Researcher: This site on a calponin-homology (CH) domain-containing protein mixes greasy side chains with charged ones, across helices and loops. How does a nanobody cover the first kind without stranding the second away from water?

The target is MLLDWCRAKTRGYEHVDIQNFSSSWSDGMAFCALVHHFFPEAFDYSQLSPQDRRRNFEVAFSAAETHAECPQLLDVEDMVRMKEPDWKCVYTYIQEFYRCLVQKGLVKTKKS

The starting nanobody is EVQLVESGGGLVQAGGSLRLSCVASGITLGHSFMAWYRQPPGNERDWVATILGRATAYADSVKGRFTVSRDNAKNTLYLQMNSLEPEDTATYYCWDHRNRIWGQGTLVTVSS

Backbone model:
Amino acid sequence: MLLDWCRAKTRGYEHVDIQNFSSSWSDGMAFCALVHHFFPEAFDYSQLSPQDRRRNFEVAFSAAETHAECPQLLDVEDMVRMKEPDWKCVYTYIQEFYRCLVQKGLVKTKKS
Amino acid sequence: EVQLVESGGGLVQAGGSLRLSCVASGITLGHSFMAWYRQPPGNERDWVATILGRATAYADSVKGRFTVSRDNAKNTLYLQMNSLEPEDTATYYCWDHRNRIWGQGTLVTVSS
Repeated sequence: MLLDWCRAKTRGYEHVDIQNFSSSWSDGMAFCALVHHFFPEAFDYSQLSPQDRRRNFEVAFSAAETHAECPQLLDVEDMVRMKEPDWKCVYTYIQEFYRCLVQKGLVKTKKS
Repeated sequence: EVQLVESGGGLVQAGGSLRLSCVASGITLGHSFMAWYRQPPGNERDWVATILGRATAYADSVKGRFTVSRDNAKNTLYLQMNSLEPEDTATYYCWDHRNRIWGQGTLVTVSS
């Protein structure tokens, strides 16, 4: 359910094909695409590169905090240090991001 | 030195409750990614619950029965276990993702 939601919201975003809560998030582009979908004016997605992992995490987490009031729960250095993140860690963060969007009225919870 | 010490395990009848504690030293828990795992006799460690700042997530087998929480003033992670079943029998470990440190575990035995 949450994974399908992530896939739906990032459809059409270059460099992103979300298949899991681990390796699909390792370069930070998936976080950026998801946040940008809801806040397209927060940053210019076209200027991002999959190779610039640190910047990608910084941009996504900062924008999520500023615009969705989702605290920066994931540490950028921790994310960069690992080849791929722990799926439980990503899942927990994305669940919180979703909850923040619901609270702001940007997502409805009645179905799926 | 970073150290995690679990306590609160013991023998309890099915349907009962226990609260486990994990006291951290050498670090401040703060908002860090921490988790509870359990290892049933003769099996691998299984994920139980995650806490990441204010966000929490649970394995399906414990959802609705277990609650993870954190008291930063006491530098302690908790696991409240309600409606315990014999299948919950295991050694319970806390995990600090950033430092990749396990506690030594606390044994929970649930009798039928």

Modeller: Every structure and binding outcome here is computed, not measured. Numbering runs sequentially along each chain, without an antibody scheme. Substitutions are always in the binder, and the parent is the best design so far.

Researcher: Is L52→I with R98→S expected to enhance or reduce affinity?

Modeller: Expected to reduce it. In CDR2, L52 lies against target L73, L74, T92 and Y93; isoleucine gains C89 but loses L74 and Y93. In CDR3, serine gives up R98's salt bridges to target D75 and D78. Either loss could matter.

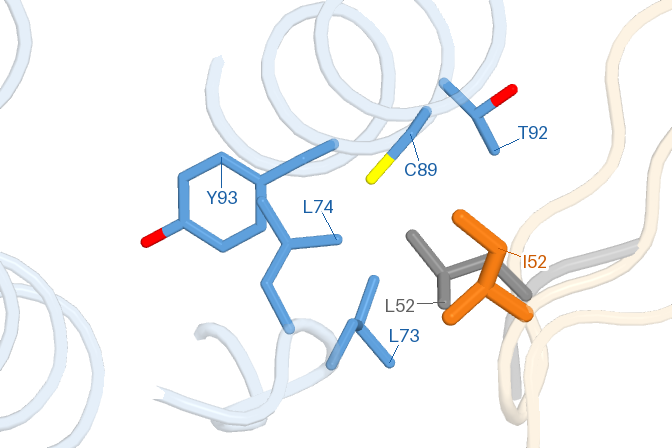
L52→I by target L73, L74 and Y93, with the old side chain gray, the new orange and target residues blue, as in all close-ups. Dashes in these pictures mark polar contacts in a single prediction; a bond that most other predictions lack is treated as absent in the text.

Researcher: Does the H97→Q variant bind less or more avidly than the parent?

Modeller: More avidly, by prediction, so it becomes the parent. The CDR3 histidine rests on target M82, while glutamine only grazes M82, D86 and C89. Binder T50 also trades packing against target T92 for a hydrogen bond. These small shifts don't clearly explain the gain.

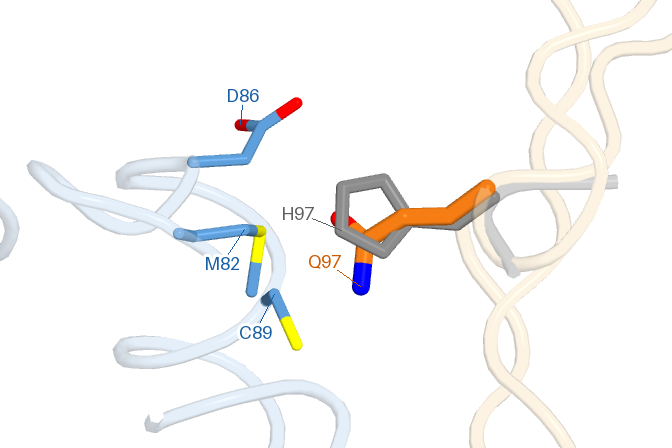
H97→Q near target M82, D86 and C89.

Researcher: Sort A55→V: stronger binder, weaker binder or no change?

Modeller: Much weaker, as modelled. Valine adds target L73 and T92 to alanine's contact with E96, but binder R54 stops packing against target P71 and E96, and W47 leaves target W87. The branched side chain may displace its neighbours.

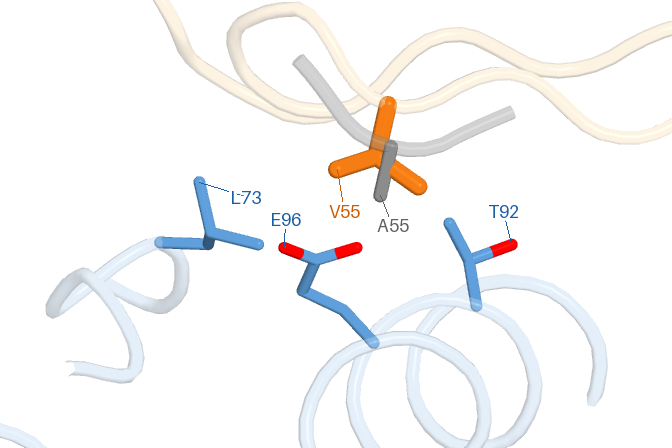
A55→V near target L73, T92 and E96.

Researcher: Would A55→G with A57→L make the binder better?

Modeller: Probably not; it looks far worse, and no reliable complex is predicted. In the parent these CDR2 alanines touch target E96 and Y91, respectively. Glycine may loosen the loop, or leucine may not fit.

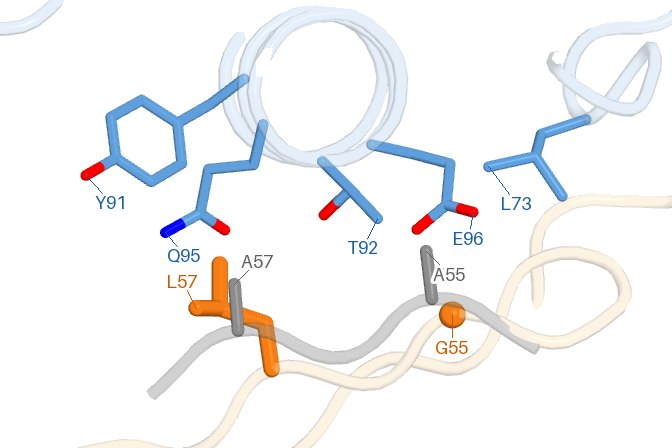
A55→G and A57→L near target Y91, T92 and E96.

Researcher: Would A57→P make a stronger or weaker candidate?

Modeller: Much weaker, it seems, again without a trustworthy binding arrangement. Proline removes a backbone NH and restricts the chain, which could distort CDR2 where alanine meets the target helix.

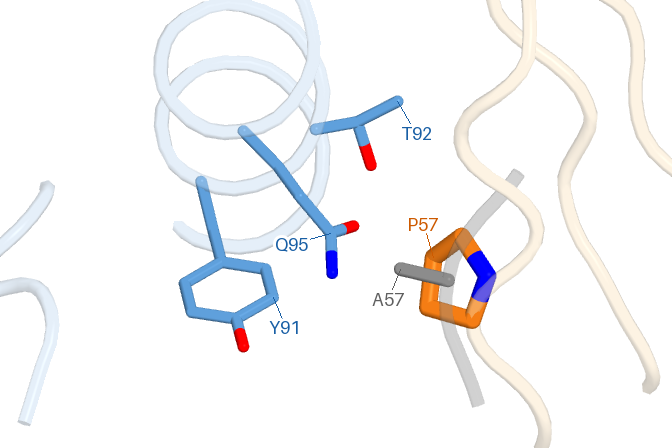
A57→P near target Y91, T92 and Q95.

Researcher: What is expected of T50→V with R54→Y, enhanced or reduced affinity?

Modeller: Enhanced affinity is expected, and both CDR2 substitutions carry forward. Valine exchanges the hydrogen bond to target T92 for packing on K88. R54 forms a salt bridge with target E96 but sits near the positive R99. Tyrosine keeps the P71 and E96 contacts, adds L73 and hydrogen-bonds to E96 without that repulsion. Either substitution could be responsible.

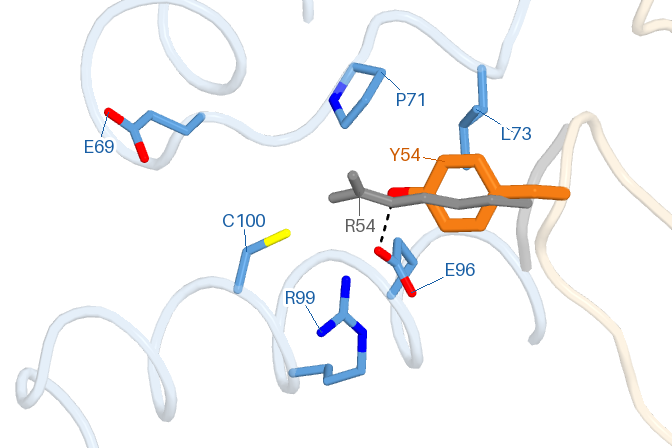
R54→Y among target P71, L73, E96 and R99.

Researcher: With A57→N and R100→G, is binding less or more avid?

Modeller: More avid, the prediction says, making this the parent. Alanine leans on target Y91; asparagine instead hydrogen-bonds to target T92 and Q95, though binder T56 loses its backbone bond to Q95. In CDR3, R100 only skims target R81 and M82, and glycine makes no lasting contact. Binder W95 now packs on target D86, and Q97 bonds to D86's backbone. The paired substitutions share the credit.

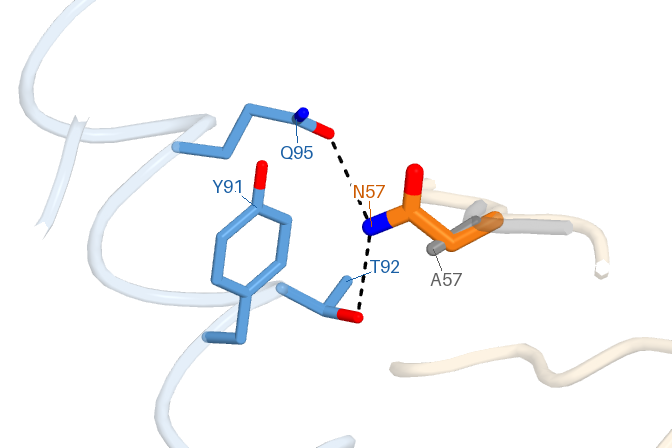
A57→N near target Y91, T92 and Q95.

Researcher: Where does Y54→L with A55→S fall: stronger, weaker or unchanged?

Modeller: Weaker, by prediction. Leucine keeps none of tyrosine's hold on target P71, L73 and E96. Serine gains a hydrogen bond to E96 where alanine only brushes L73 and T92, but that apparently cannot compensate.

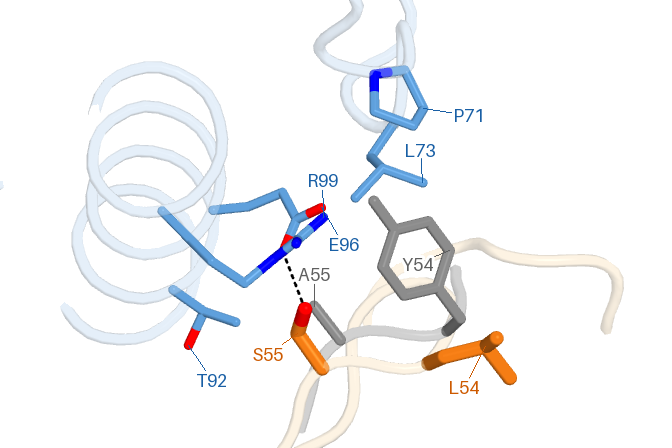
Y54→L and A55→S near target P71, L73 and E96.

Researcher: Would Y54→G with R98→K improve the binder?

Modeller: Probably not; it looks worse in the prediction. Lysine preserves the salt bridges to target D75 and D78 and adds a backbone hydrogen bond with R81. Glycine loses all of tyrosine's contacts, making it the likelier cause.

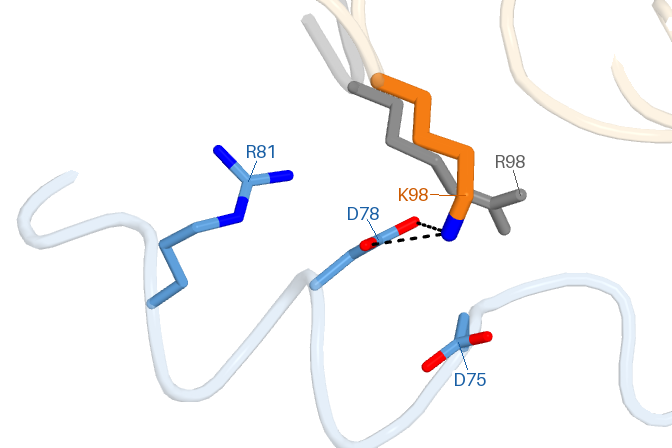
R98→K near target D75, D78 and R81.

Researcher: Is the variant with V50→T and Q97→G a stronger or weaker candidate?

Modeller: Far weaker, it seems. Threonine only grazes target K88, where valine packs. In this parent Q97 lies against target M82 and C89 and bonds to D86's backbone; glycine loses all three. Binder W47 also leaves target W87. Threonine serves in earlier parents, so I suspect the glycine more.

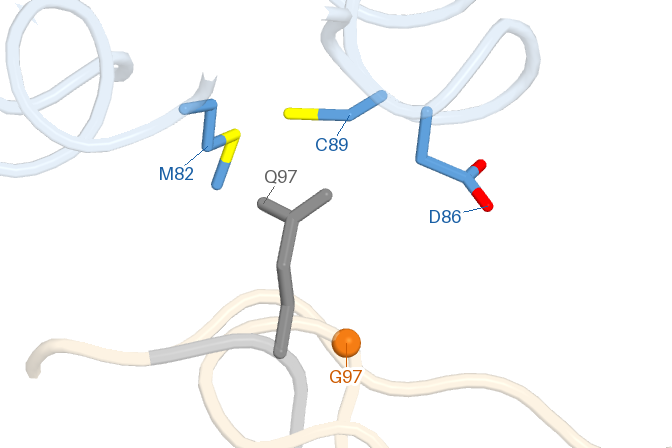
Q97→G near target M82, D86 and C89.

Researcher: Should F33→P with Y54→F enhance or reduce affinity?

Modeller: A large reduction is expected. F33, in CDR1, covers target D86, K88 and C89, whereas proline just reaches C89. Phenylalanine at 54 keeps the packing but lacks the hydroxyl that bonds to target E96. Binder V50, W95 and Q97 lose contacts too, so the hydroxyl's own worth is unclear.

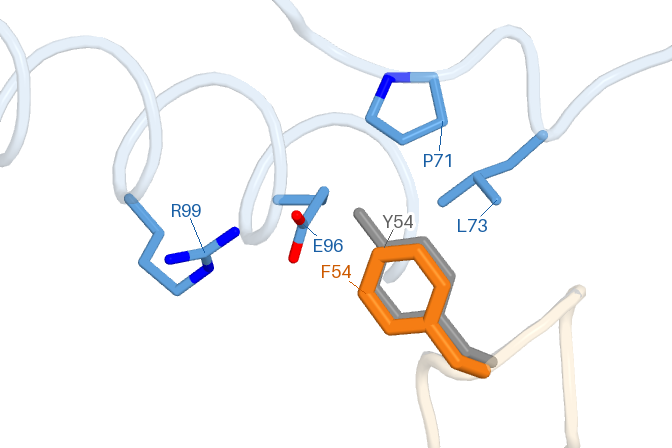
Y54→F near target P71, L73 and E96.

Researcher: Does F33→W with L52→Y bind less or more avidly?

Modeller: Much less avidly, as modelled. Tryptophan leaves target D86 and K88 for L73, L74 and T92, bonding to L73's backbone. Tyrosine keeps only L73 of leucine's partners. The two larger rings may compete for the space leucine fills.

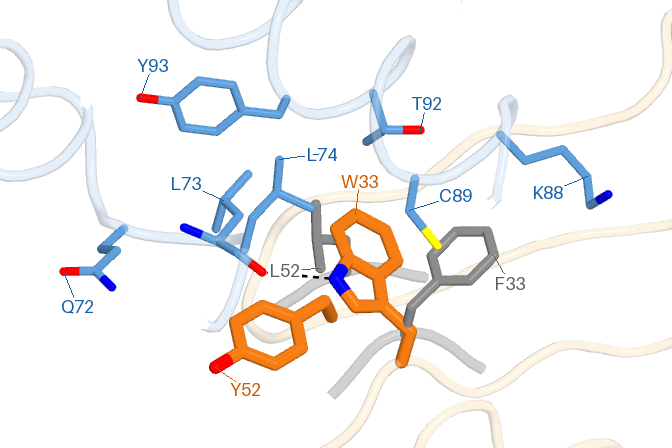
F33→W and L52→Y near target L73, L74, C89 and T92.

Researcher: Which bin for G53→A: stronger, weaker or no change?

Modeller: Much weaker, by prediction. Both residues merely brush target L73, so the contacts don't explain it. CDR2 may need a backbone shape that glycine adopts more easily.

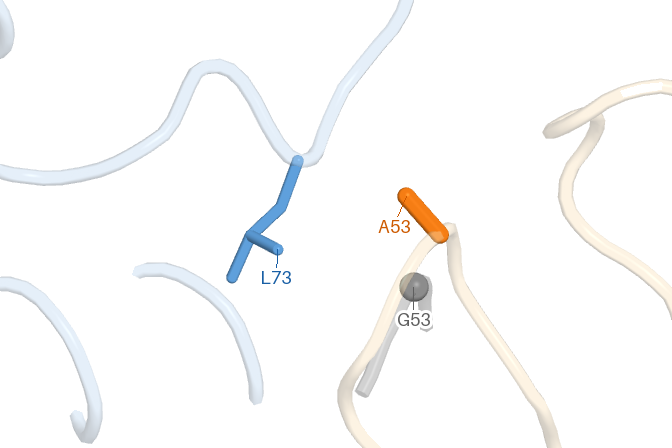
G53→A beside target L73.

Researcher: Would W95→N make a better binder?

Modeller: Probably not; the prediction is far worse. Asparagine loses tryptophan's packing on target D86. Binder F33 also leaves D86, and Q97 loses target M82 and its bond to D86's backbone. The large ring, at the base of CDR3, plausibly braces those neighbours.

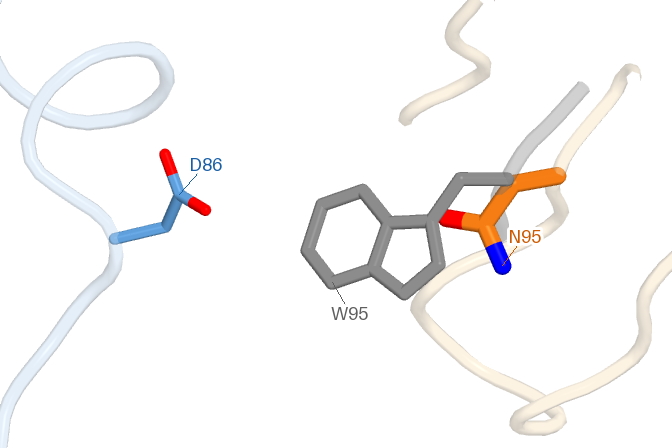
W95→N beside target D86.

Researcher: Is L52→F with N57→Q a stronger or weaker candidate?

Modeller: Far weaker, it seems, with no dependable complex predicted. Phenylalanine may overfill leucine's place by target L74 and Y93, or the longer glutamine may miss asparagine's bonds to target T92 and Q95.

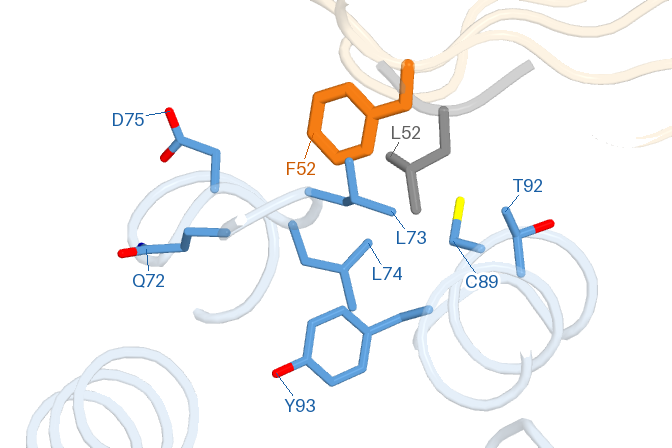
L52→F among target L73, L74, T92 and Y93.

Researcher: Would you expect T56→L with R98→N to enhance or reduce affinity?

Modeller: To reduce it sharply. At 56, in CDR2, both residues only skim target T92 and Q95. Asparagine still touches target D78 and hydrogen-bonds to R81, but loses the salt bridges to D75 and D78. Lost charge is the likelier explanation, though it isn't isolated.

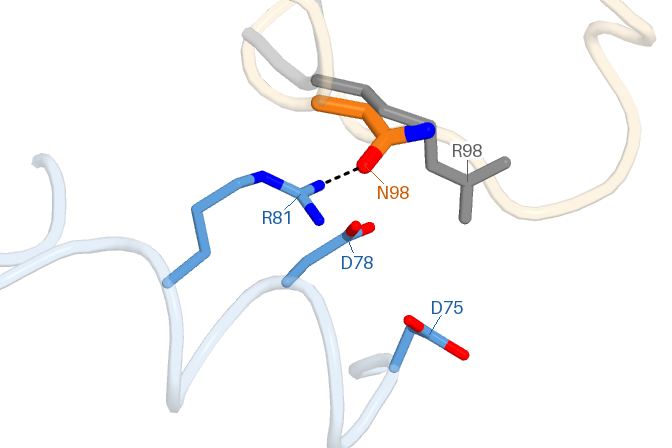
R98→N near target D75, D78 and R81.

Researcher: Does the L52→W variant bind less or more avidly?

Modeller: Much less avidly, by prediction, with no credible placement on the target. Leucine nestles among target L73, L74, T92 and Y93, where tryptophan is probably too bulky.

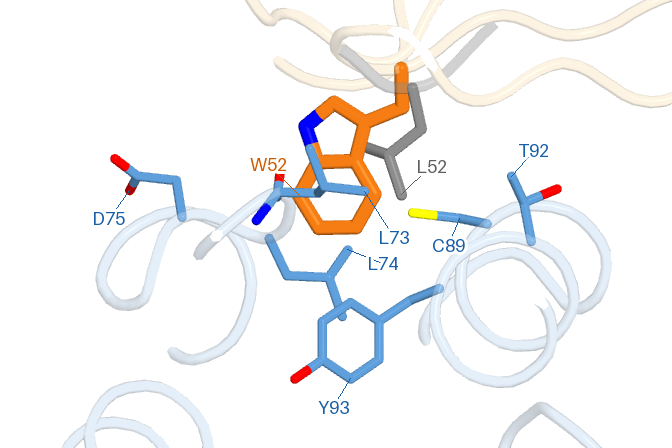
L52→W, laid onto the parent's pose, near target L73, L74, T92 and Y93.

Researcher: Which design is best overall?

Modeller: The one carrying T50→V, R54→Y, A57→N, H97→Q and R100→G. It is predicted to bind far better than the start, with a confidently modelled interface.

Its sequence is EVQLVESGGGLVQAGGSLRLSCVASGITLGHSFMAWYRQPPGNERDWVAVILGYATNYADSVKGRFTVSRDNAKNTLYLQMNSLEPEDTATYYCWDQRNGIWGQGTLVTVSS

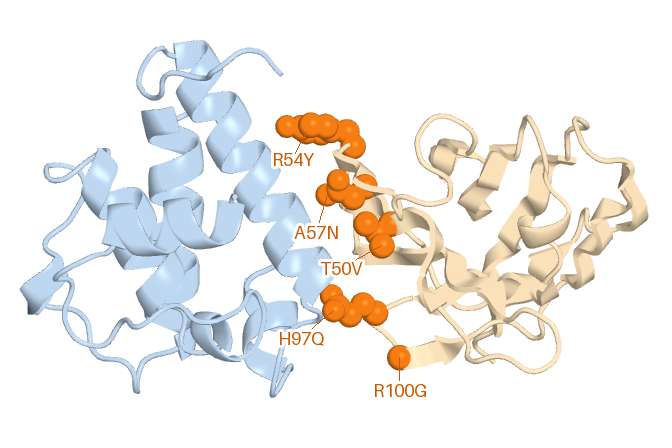
The final complex, with the target pale blue, the binder pale orange and side chains that differ from the start as orange spheres.

Researcher: So what does this target want from a binder?

Modeller: The predictions favor leucine at binder 52 against target L73, L74, T92 and Y93, with glycine at 53 and alanine at 55. They favor tyrosine at 54, to cover target P71 and L73 while bonding to E96, and a short amide at 57 for target T92 and Q95.

Around target D86, K88 and C89, they favor the aromatic F33 and W95, with V50 on K88 and Q97 reaching D86's backbone. Framework Y37 bonds to target K88 and W47 packs on W87 and K88, though neither is varied. A positive side chain at 98 suits target D75 and D78. Several of these preferences rest on paired substitutions and are less certain.

The predictions argue against aromatic bulk at 52, enlarging 53, branching at 55, proline at 57, and stripping away the ring at 95 or the charge at 98.